Designing a minibinder for a Chitinophagaceae kinase domain protein

The target is an aspartate/glutamate/uridylate kinase domain-containing protein from Chitinophagaceae.

Target sequence: MKVMKFGGTSVGKPQRMKEVAKLITADAESKIVVLSALSGTTNALIEISNSLAAGDRNAAKQQIDALEQHYQNFVQELLSKDAAIAKAKLVLAEHFEFLTIILKISFSEALNKDILAQGELLSTKLFCLYLEEQILIMCC

Starting binder sequence: GRAYFPALIYDPKGKVFPAEFYEDEPLEENVESFLEELRENGVDISEEEARELIEQILELVNQ

Structure prediction before any mutation:
């Protein structure tokens, strides 16, 4: 089993994520793939965290909503089958609901770590859905 | 806290699925959880190989 890592520039756009998928599937060896968050996500999550730390919940909410819209657009460009898009919308709902719940509680360093982890979770889960979609297409 | 690092598992004979590793958990708990996840998805590796892979993942995440 081979370990591979791809940075944010390698997964920053749907087309680049599709290129990474070609590298991963180029041979029959099993892979463990570590992905950075989508390009710009870590900075956006830092901005959300800073707004929460400053007590500016309105700014944090606007930043969360803007990031969610970015991911909804990314999903539409990445995935082609309705079943995969539906699964991706559930993934987005889960992670952005978590960020929205955080607006209602006191900020802490532990929450900051959880906020920043959302980016890598999102990229990994969305890439997983893309690979599942591609595997099904190739088997047909 | 609850910082964790996802990785994607690709097995061309089985399937593709995400796995999660917890930075605040002992290495052996992460190894046990990883092996359980792999077995549930039809992937069987040794405990020693799983430990080595998790150590590589944690090192890569900290770059």
């Amino acid at each position: 089993m081979k370990v591979m890592k791809f940075g944010g520039t390698s997964v920053g756009k749907p087309q680049r994520m599709k290129e990474v998928a070609k590298l991963i599937t180029a041979d029959a060896e099993s892979k463990i793939v570590v992905l950075s968050a989508l390009s710009g996500t870590t900075n956006a999550l830092i901005e959300i965290s800073n707004s929460l730390a400053a007590g500016d919940r309105n700014a944090a909410k606007q930043q969360i909503d803007a990031l969610e819209q970015h991911y909804q657009n990314f999903v539409q460009e990445l995935l082609s089958k309705d079943a995969a898009i539906a699964k991706a919308k559930l993934v987005l709902a889960e992670h952005f609901e978590f960020l929205t719940i955080i607006l209602k509680i006191s900020f802490s360093e532990a929450l900051n770590k959880d906020i920043l982890a959302q980016g890598e979770l999102l990229s990994t889960k969305l890439f997983c859905l893309y690979l599942e979609e591609q595997i099904l297409i190739m088997c047909c | 806290g609850r910082a964790y690092f996802p990785a994607l598992i690709y097995d061309p004979k089985g399937k593709v699925f995400p796995a999660e590793f917890y930075e605040d958990e002992p290495l052996e708990e992460n190894v046990e959880s990883f092996l359980e996840e792999l077995r549930e998805n039809g992937v069987d590796i040794s405990e020693e190989e799983a430990r080595e892979l998790i150590e590589q993942i944690l090192e890569l995440v900290n770059q």

Every structure and every effect on binding described here comes from computation, not from experiment.

1. Problem: Does the replacement L53Y in the starting binder favour or disfavour binding? Solution: It is predicted to favour binding. In the binder's second helix, Leu53 rests against target Met1 and Ile32. Tyrosine keeps both contacts, reaches target Val3 and hydrogen bonds to the Met1 backbone, so its larger ring and polar tip may both help. This candidate becomes the template, the best design so far, on which further replacements are made.

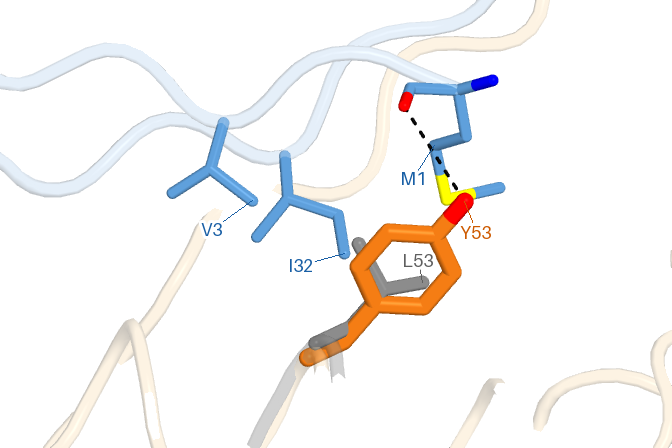
L53Y beside target Met1, Val3 and Ile32, with the old side chain gray, the new one orange and target residues blue. Only one of the repeated predictions is pictured each time, with dashes for its possible hydrogen bonds; a bond that most other predictions lack is treated as absent in the text.

2. Problem: True or false: Y10E with F34M strengthens binding. Solution: False; predicted binding gets far weaker. Binder Tyr10, on the first strand, contacts target Ile24, Thr25 and Lys31, while binder Phe34, on the first helix, meets target Ile32. The candidate cannot be placed reliably on the target. Losing either ring could be responsible, and the template stays.

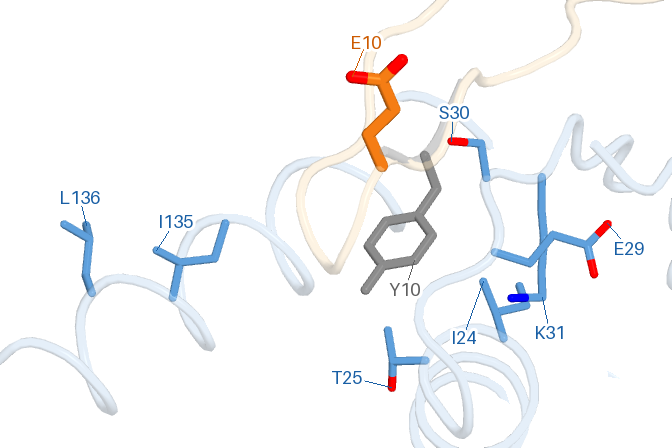
Y10E near target Ile24, Thr25 and Lys31.

3. Problem: How would binding shift if the binder took on V16I? Solution: It is not expected to shift appreciably. Binder Val16 lies in a loop against target Cys128 and Leu131. Isoleucine also reaches target Glu132 and Ile135, but touching more residues brings no clear benefit here. The template keeps valine.

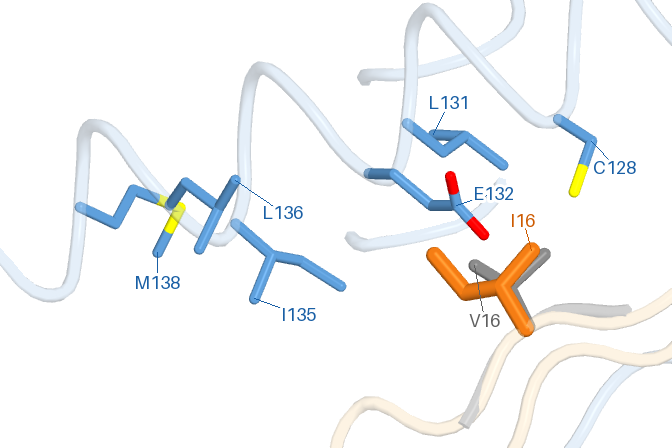
V16I near target Cys128, Leu131, Glu132 and Ile135.

4. Problem: Does Y53F with L60R give the target a stronger partner than the template? Solution: No, a far weaker one is predicted, with no dependable bound arrangement. Phenylalanine lacks the hydroxyl that probably links binder Tyr53 to target Met1. Arginine puts a positive charge where binder Leu60 lies against target Lys5, which could cause repulsion. The two effects cannot be separated, and neither replacement is kept.

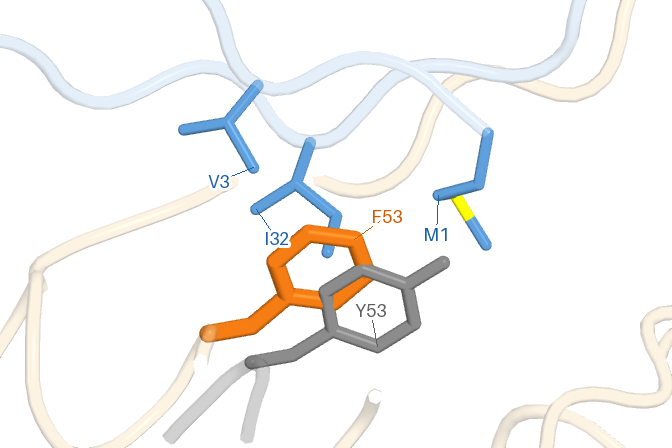
Y53F beside target Met1, Val3 and Ile32.

5. Problem: Does I57A impair binding? Solution: No; modelled binding is left about intact. In the second helix, binder Ile57 covers target Ile32 and Val34, whereas alanine only grazes target Val3 and Val34. New contacts elsewhere may compensate: binder Val16, Pro18 and Leu60 meet target Ile135, Cys128 and Val3, respectively, although binder Pro12 leaves target Ser30. The template retains isoleucine.

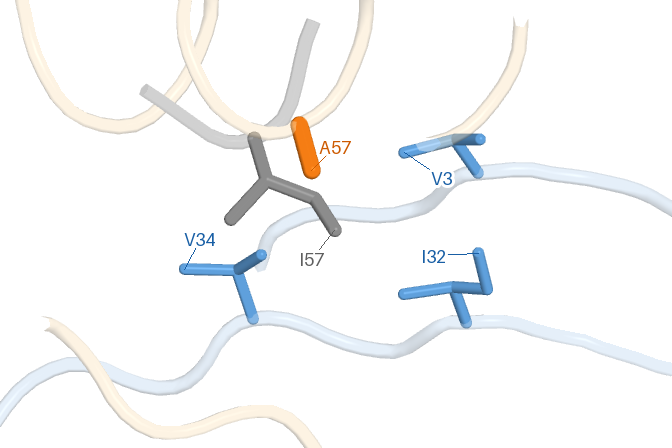
I57A beside target Val3, Ile32 and Val34.

6. Problem: Is the candidate with Y10H and E23R a better binder than the template? Solution: No, it is predicted to be poorer. Histidine preserves the backbone hydrogen bond to target Lys31 but loses tyrosine's packing against target Ile24, Thr25 and Lys31. Binder loop position 23 has no lasting target contact before or after. That points to position 10, without isolating it, and both replacements are dropped.

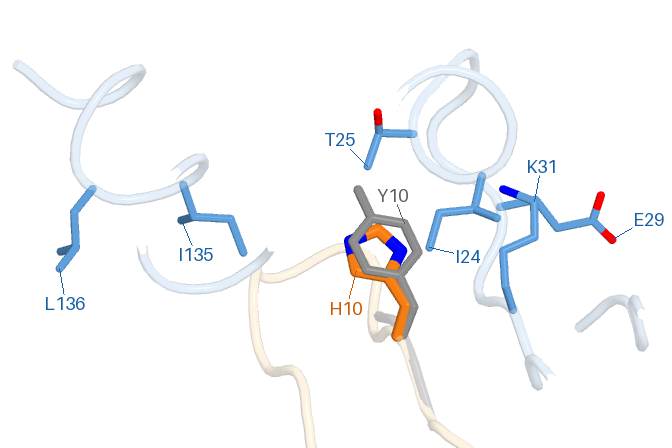
Y10H near target Ile24, Thr25 and Lys31.

7. Problem: Does Y10R favour or disfavour binding? Solution: It strongly disfavours predicted binding. Arginine only brushes target Ser30, giving up both tyrosine's packing and the backbone bond to target Lys31. The binder shifts: its Ala3 and Phe5 meet target Ala117, while its Pro6 leaves target Glu120, Leu121 and Thr124. A flexible, charged chain apparently cannot anchor the strand as the ring does, so Tyr10 stays.

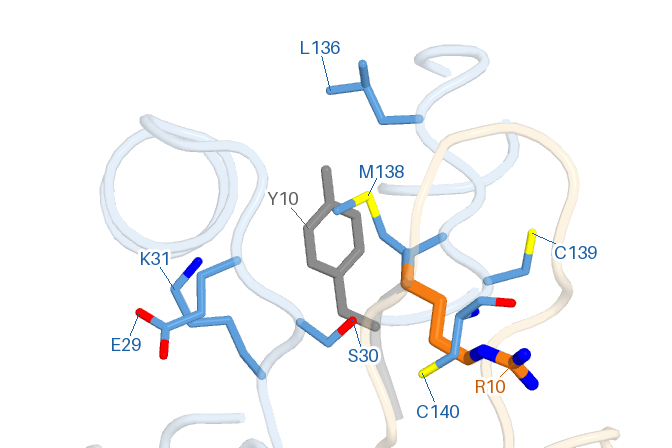
Y10R near target Glu29, Ser30 and Lys31.

8. Problem: True or false: Q63V strengthens binding. Solution: False; computed binding gets weaker. Gln63, at the binder's C-terminus, lightly touches target Lys5, and valine makes no persistent contact. A polar residue may suit this chain end better, but so faint a contact explains little. The template is unchanged.

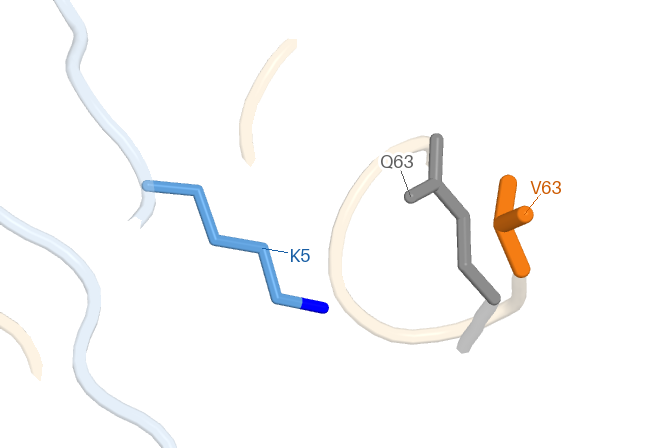
Q63V near target Lys5.

9. Problem: How would binding shift with F17G? Solution: It is expected to weaken. Position 17, on the binder's second strand, only skims target Cys128 as either residue. Elsewhere, binder Ile9 loses target Ile32 while binder Val43 gains target Met1. Glycine is a poor strand former and may loosen the binder's fold. Phenylalanine is retained.

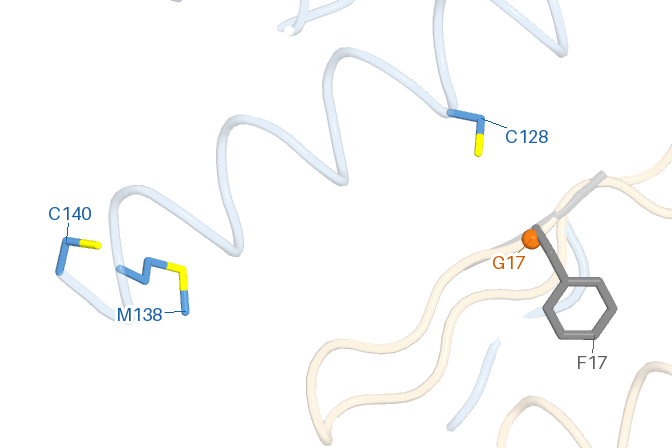
F17G near target Cys128, Met138 and Cys140.

10. Problem: Does Y53V give the target a stronger partner than the template? Solution: No, a weaker one, by prediction. Valine still meets target Met1, Val3 and Ile32 but makes no hydrogen bond to the Met1 backbone. Binder Glu49 now bonds to that backbone, and binder Ala7 and Phe21 reach target Ile32, yet these gains fall short. Tyrosine's combination of bulk and hydroxyl seems to matter, and it stays.

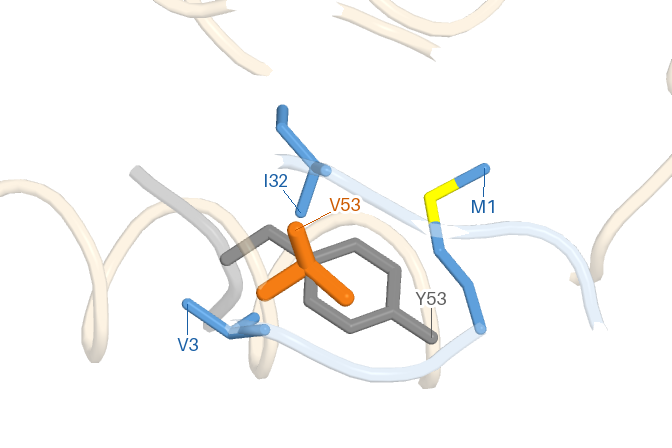
Y53V beside target Met1, Val3 and Ile32.

11. Problem: Does V16P impair binding? Solution: No, it improves predicted binding. Proline keeps target Cys128 and Leu131 and adds Glu132 and Ile135 on the same helix. Isoleucine reaches the same residues without benefit, so contacts alone do not explain the gain. Proline's ring may hold the binder loop in a suitable shape. Pro16 joins Tyr53 in the template.

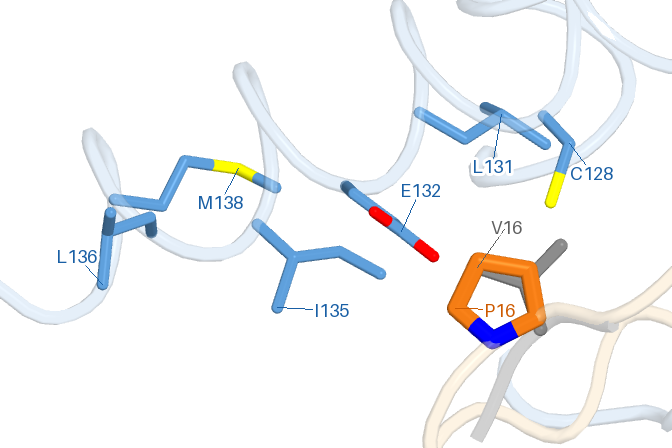
V16P near target Cys128, Leu131, Glu132 and Ile135.

12. Problem: Is the I9K candidate a better binder than the template? Solution: No, it is predicted to be far poorer, and its position on the target is uncertain. Binder Ile9 lies against target Ile32, between two binder residues that hydrogen bond to the target's backbone. Burying lysine's charge in this hydrophobic spot probably disrupts the strand pairing. Isoleucine stays.

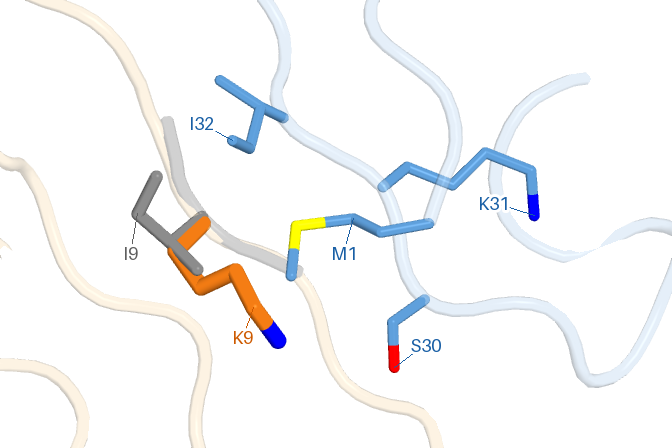
I9K near target Met1, Ser30, Lys31 and Ile32.

13. Problem: Does L8I favour or disfavour binding? Solution: It disfavours modelled binding. On the first strand, binder Leu8 nestles among target Val33, Phe127, Cys128 and Leu131. Isoleucine keeps the backbone hydrogen bond to Val33, but its side chain settles against target Leu35, Thr124 and Phe127. The two residues are equal in size, so branching nearer the backbone seems to fit less well. The template keeps leucine.

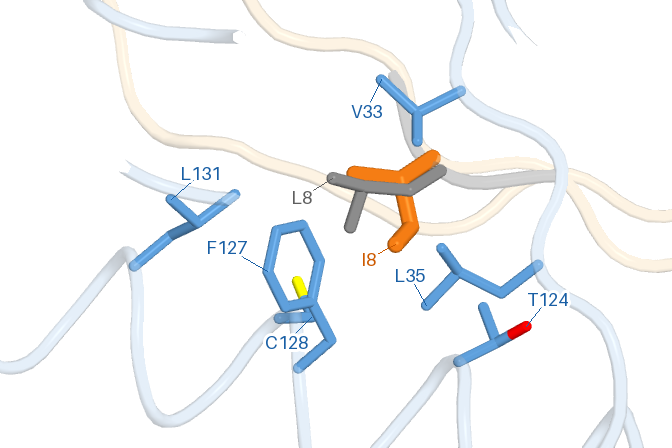
L8I among target Val33, Leu35, Thr124, Phe127, Cys128 and Leu131.

14. Problem: True or false: F34H strengthens binding. Solution: False; predicted binding gets far weaker, and no trustworthy placement emerges. In the current template, binder Phe34 makes only glancing contact with target Ile32, too little to explain the loss. It may instead support the binder's hydrophobic core, where the more polar histidine would fit poorly. The candidate is set aside.

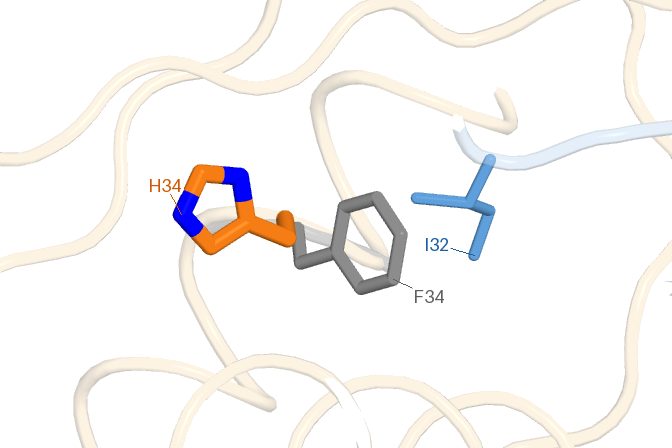
F34H near target Ile32.

15. Problem: How would binding shift if the binder took on V43A? Solution: It is expected to weaken. Binder Val43 just reaches target Met1 from a loop, and alanine has no regular target contact. The shorter side chain may leave a gap there or within the binder, though the contact evidence is thin. Valine remains.

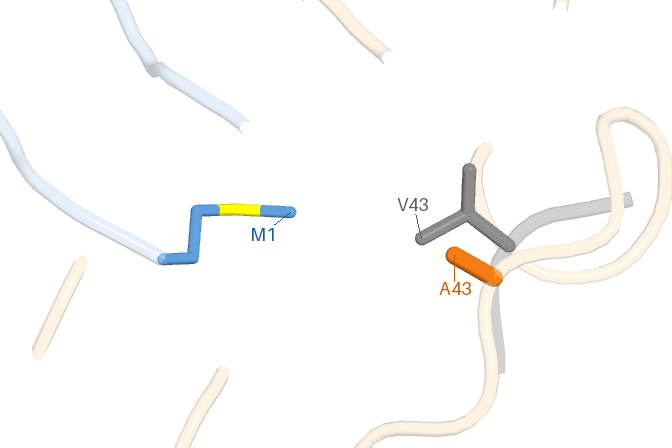
V43A near target Met1.

16. Problem: Does P6K give the target a stronger partner than the template? Solution: No, the computed result is a far weaker one. Binder Pro6, on the first strand, fits against Glu120, Leu121 and Thr124 of a target helix. Lysine retains only Leu121 and forms no salt bridge with Glu120, while binder Glu20 loses its own contact with Leu121. This site appears to prefer a compact, rigid residue, and proline stays.

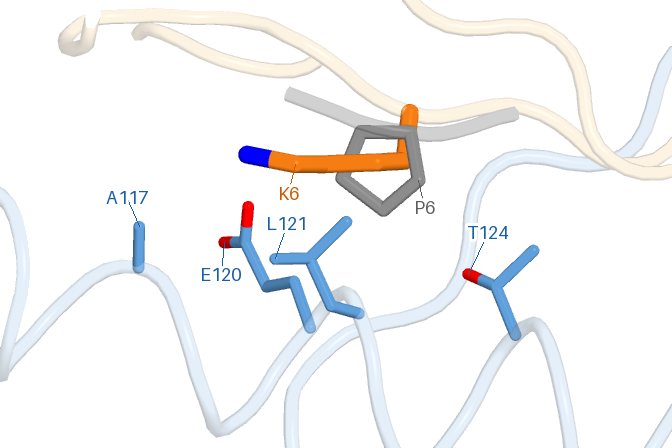
P6K near target Ala117, Glu120, Leu121 and Thr124.

17. Problem: Does V61R impair binding? Solution: No, predicted binding improves. Binder Val61, late in the second helix, only grazes target Val34. Arginine is long enough to lie against target Glu120 and form a salt bridge, a likely source of the gain. Binder Glu20 also pairs with target Lys125 and binder Pro18 meets target Cys128, although binder Tyr4 loses target Ala117. Arg61 enters the template.

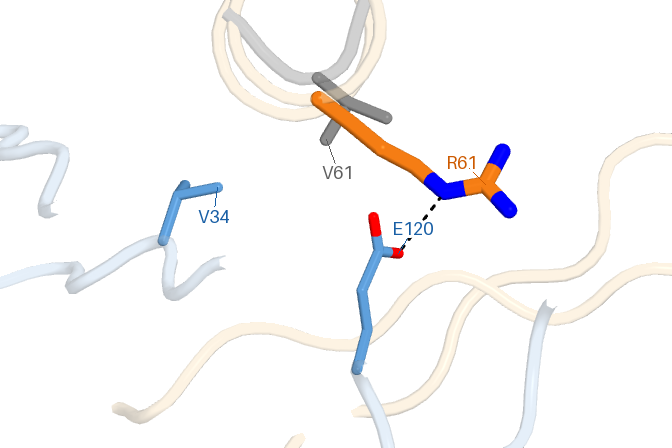
V61R near target Val34 and Glu120.

18. Problem: Is the candidate with A7R and F34W a better binder than the template? Solution: No, it is modelled as far poorer. Binder Ala7 lightly touches target Ile32, Val33 and Thr124 from the first strand. Arginine there presses against target Val34, and binder Trp34 meets target Ile32 more fully than phenylalanine does. However, binder Pro12 and Pro18 lose target Ser30 and Cys128, and the salt bridge to target Lys125 breaks. Extra bulk at either position may unsettle the fit, and neither replacement is kept.

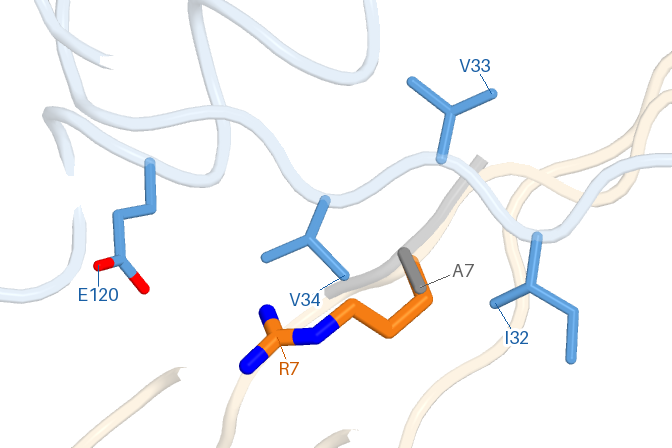
A7R near target Ile32, Val33, Val34 and Glu120.

19. Problem: Does P18V with Y22E favour or disfavour binding? Solution: The pair is predicted to favour it. On the second strand, binder Pro18 contacts only target Cys128, whereas valine adds target Thr124 and Lys125. Binder position 22 has no sustained target contact either way. Binder Ala3 also gains a backbone hydrogen bond to target Asp114, and binder Gln56 and Leu60 reach target Val3. Valine's wider contact and preference for strands offer a plausible reason, but Glu22 may contribute indirectly. Both replacements are kept.

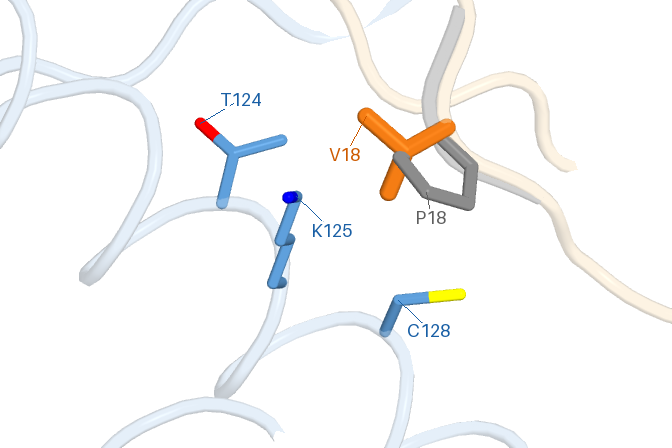
P18V beside target Thr124, Lys125 and Cys128.

The best design overall carries V16P, P18V, Y22E, L53Y and V61R. It is predicted to bind far better than the starting binder, with a confidently modelled interface.

Final binder sequence: GRAYFPALIYDPKGKPFVAEFEEDEPLEENVESFLEELRENGVDISEEEAREYIEQILELRNQ

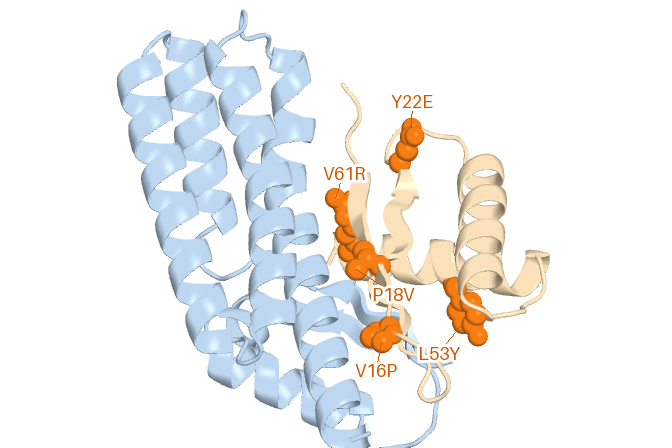
The final complex, with the target pale blue, the binder pale orange and side chains that differ from the start as orange spheres.

The predictions favour a binder whose first strand pairs with the target through backbone hydrogen bonds, from binder Leu8 to target Val33 and from binder Tyr10 to target Lys31. Along that strand they prefer compact proline at 6, leucine over isoleucine at 8, hydrophobic isoleucine at 9 and tyrosine's ring at 10.

Against the target helix running through Glu120 and Ile135, they favour binder proline at 16 and complementary charges, with binder Arg61 facing target Glu120 and binder Glu20 facing target Lys125. Binder Val18 also fits here, though it is tested only together with Glu22. At binder position 53, they favour tyrosine, which covers target Met1, Val3 and Ile32 and adds a hydrogen bond.

The predictions argue against positive charges at binder positions 6, 9 and 10. They also discourage glycine at 17, histidine at 34, alanine at 43 and valine at 63, even though the residues these would replace make little contact with the target.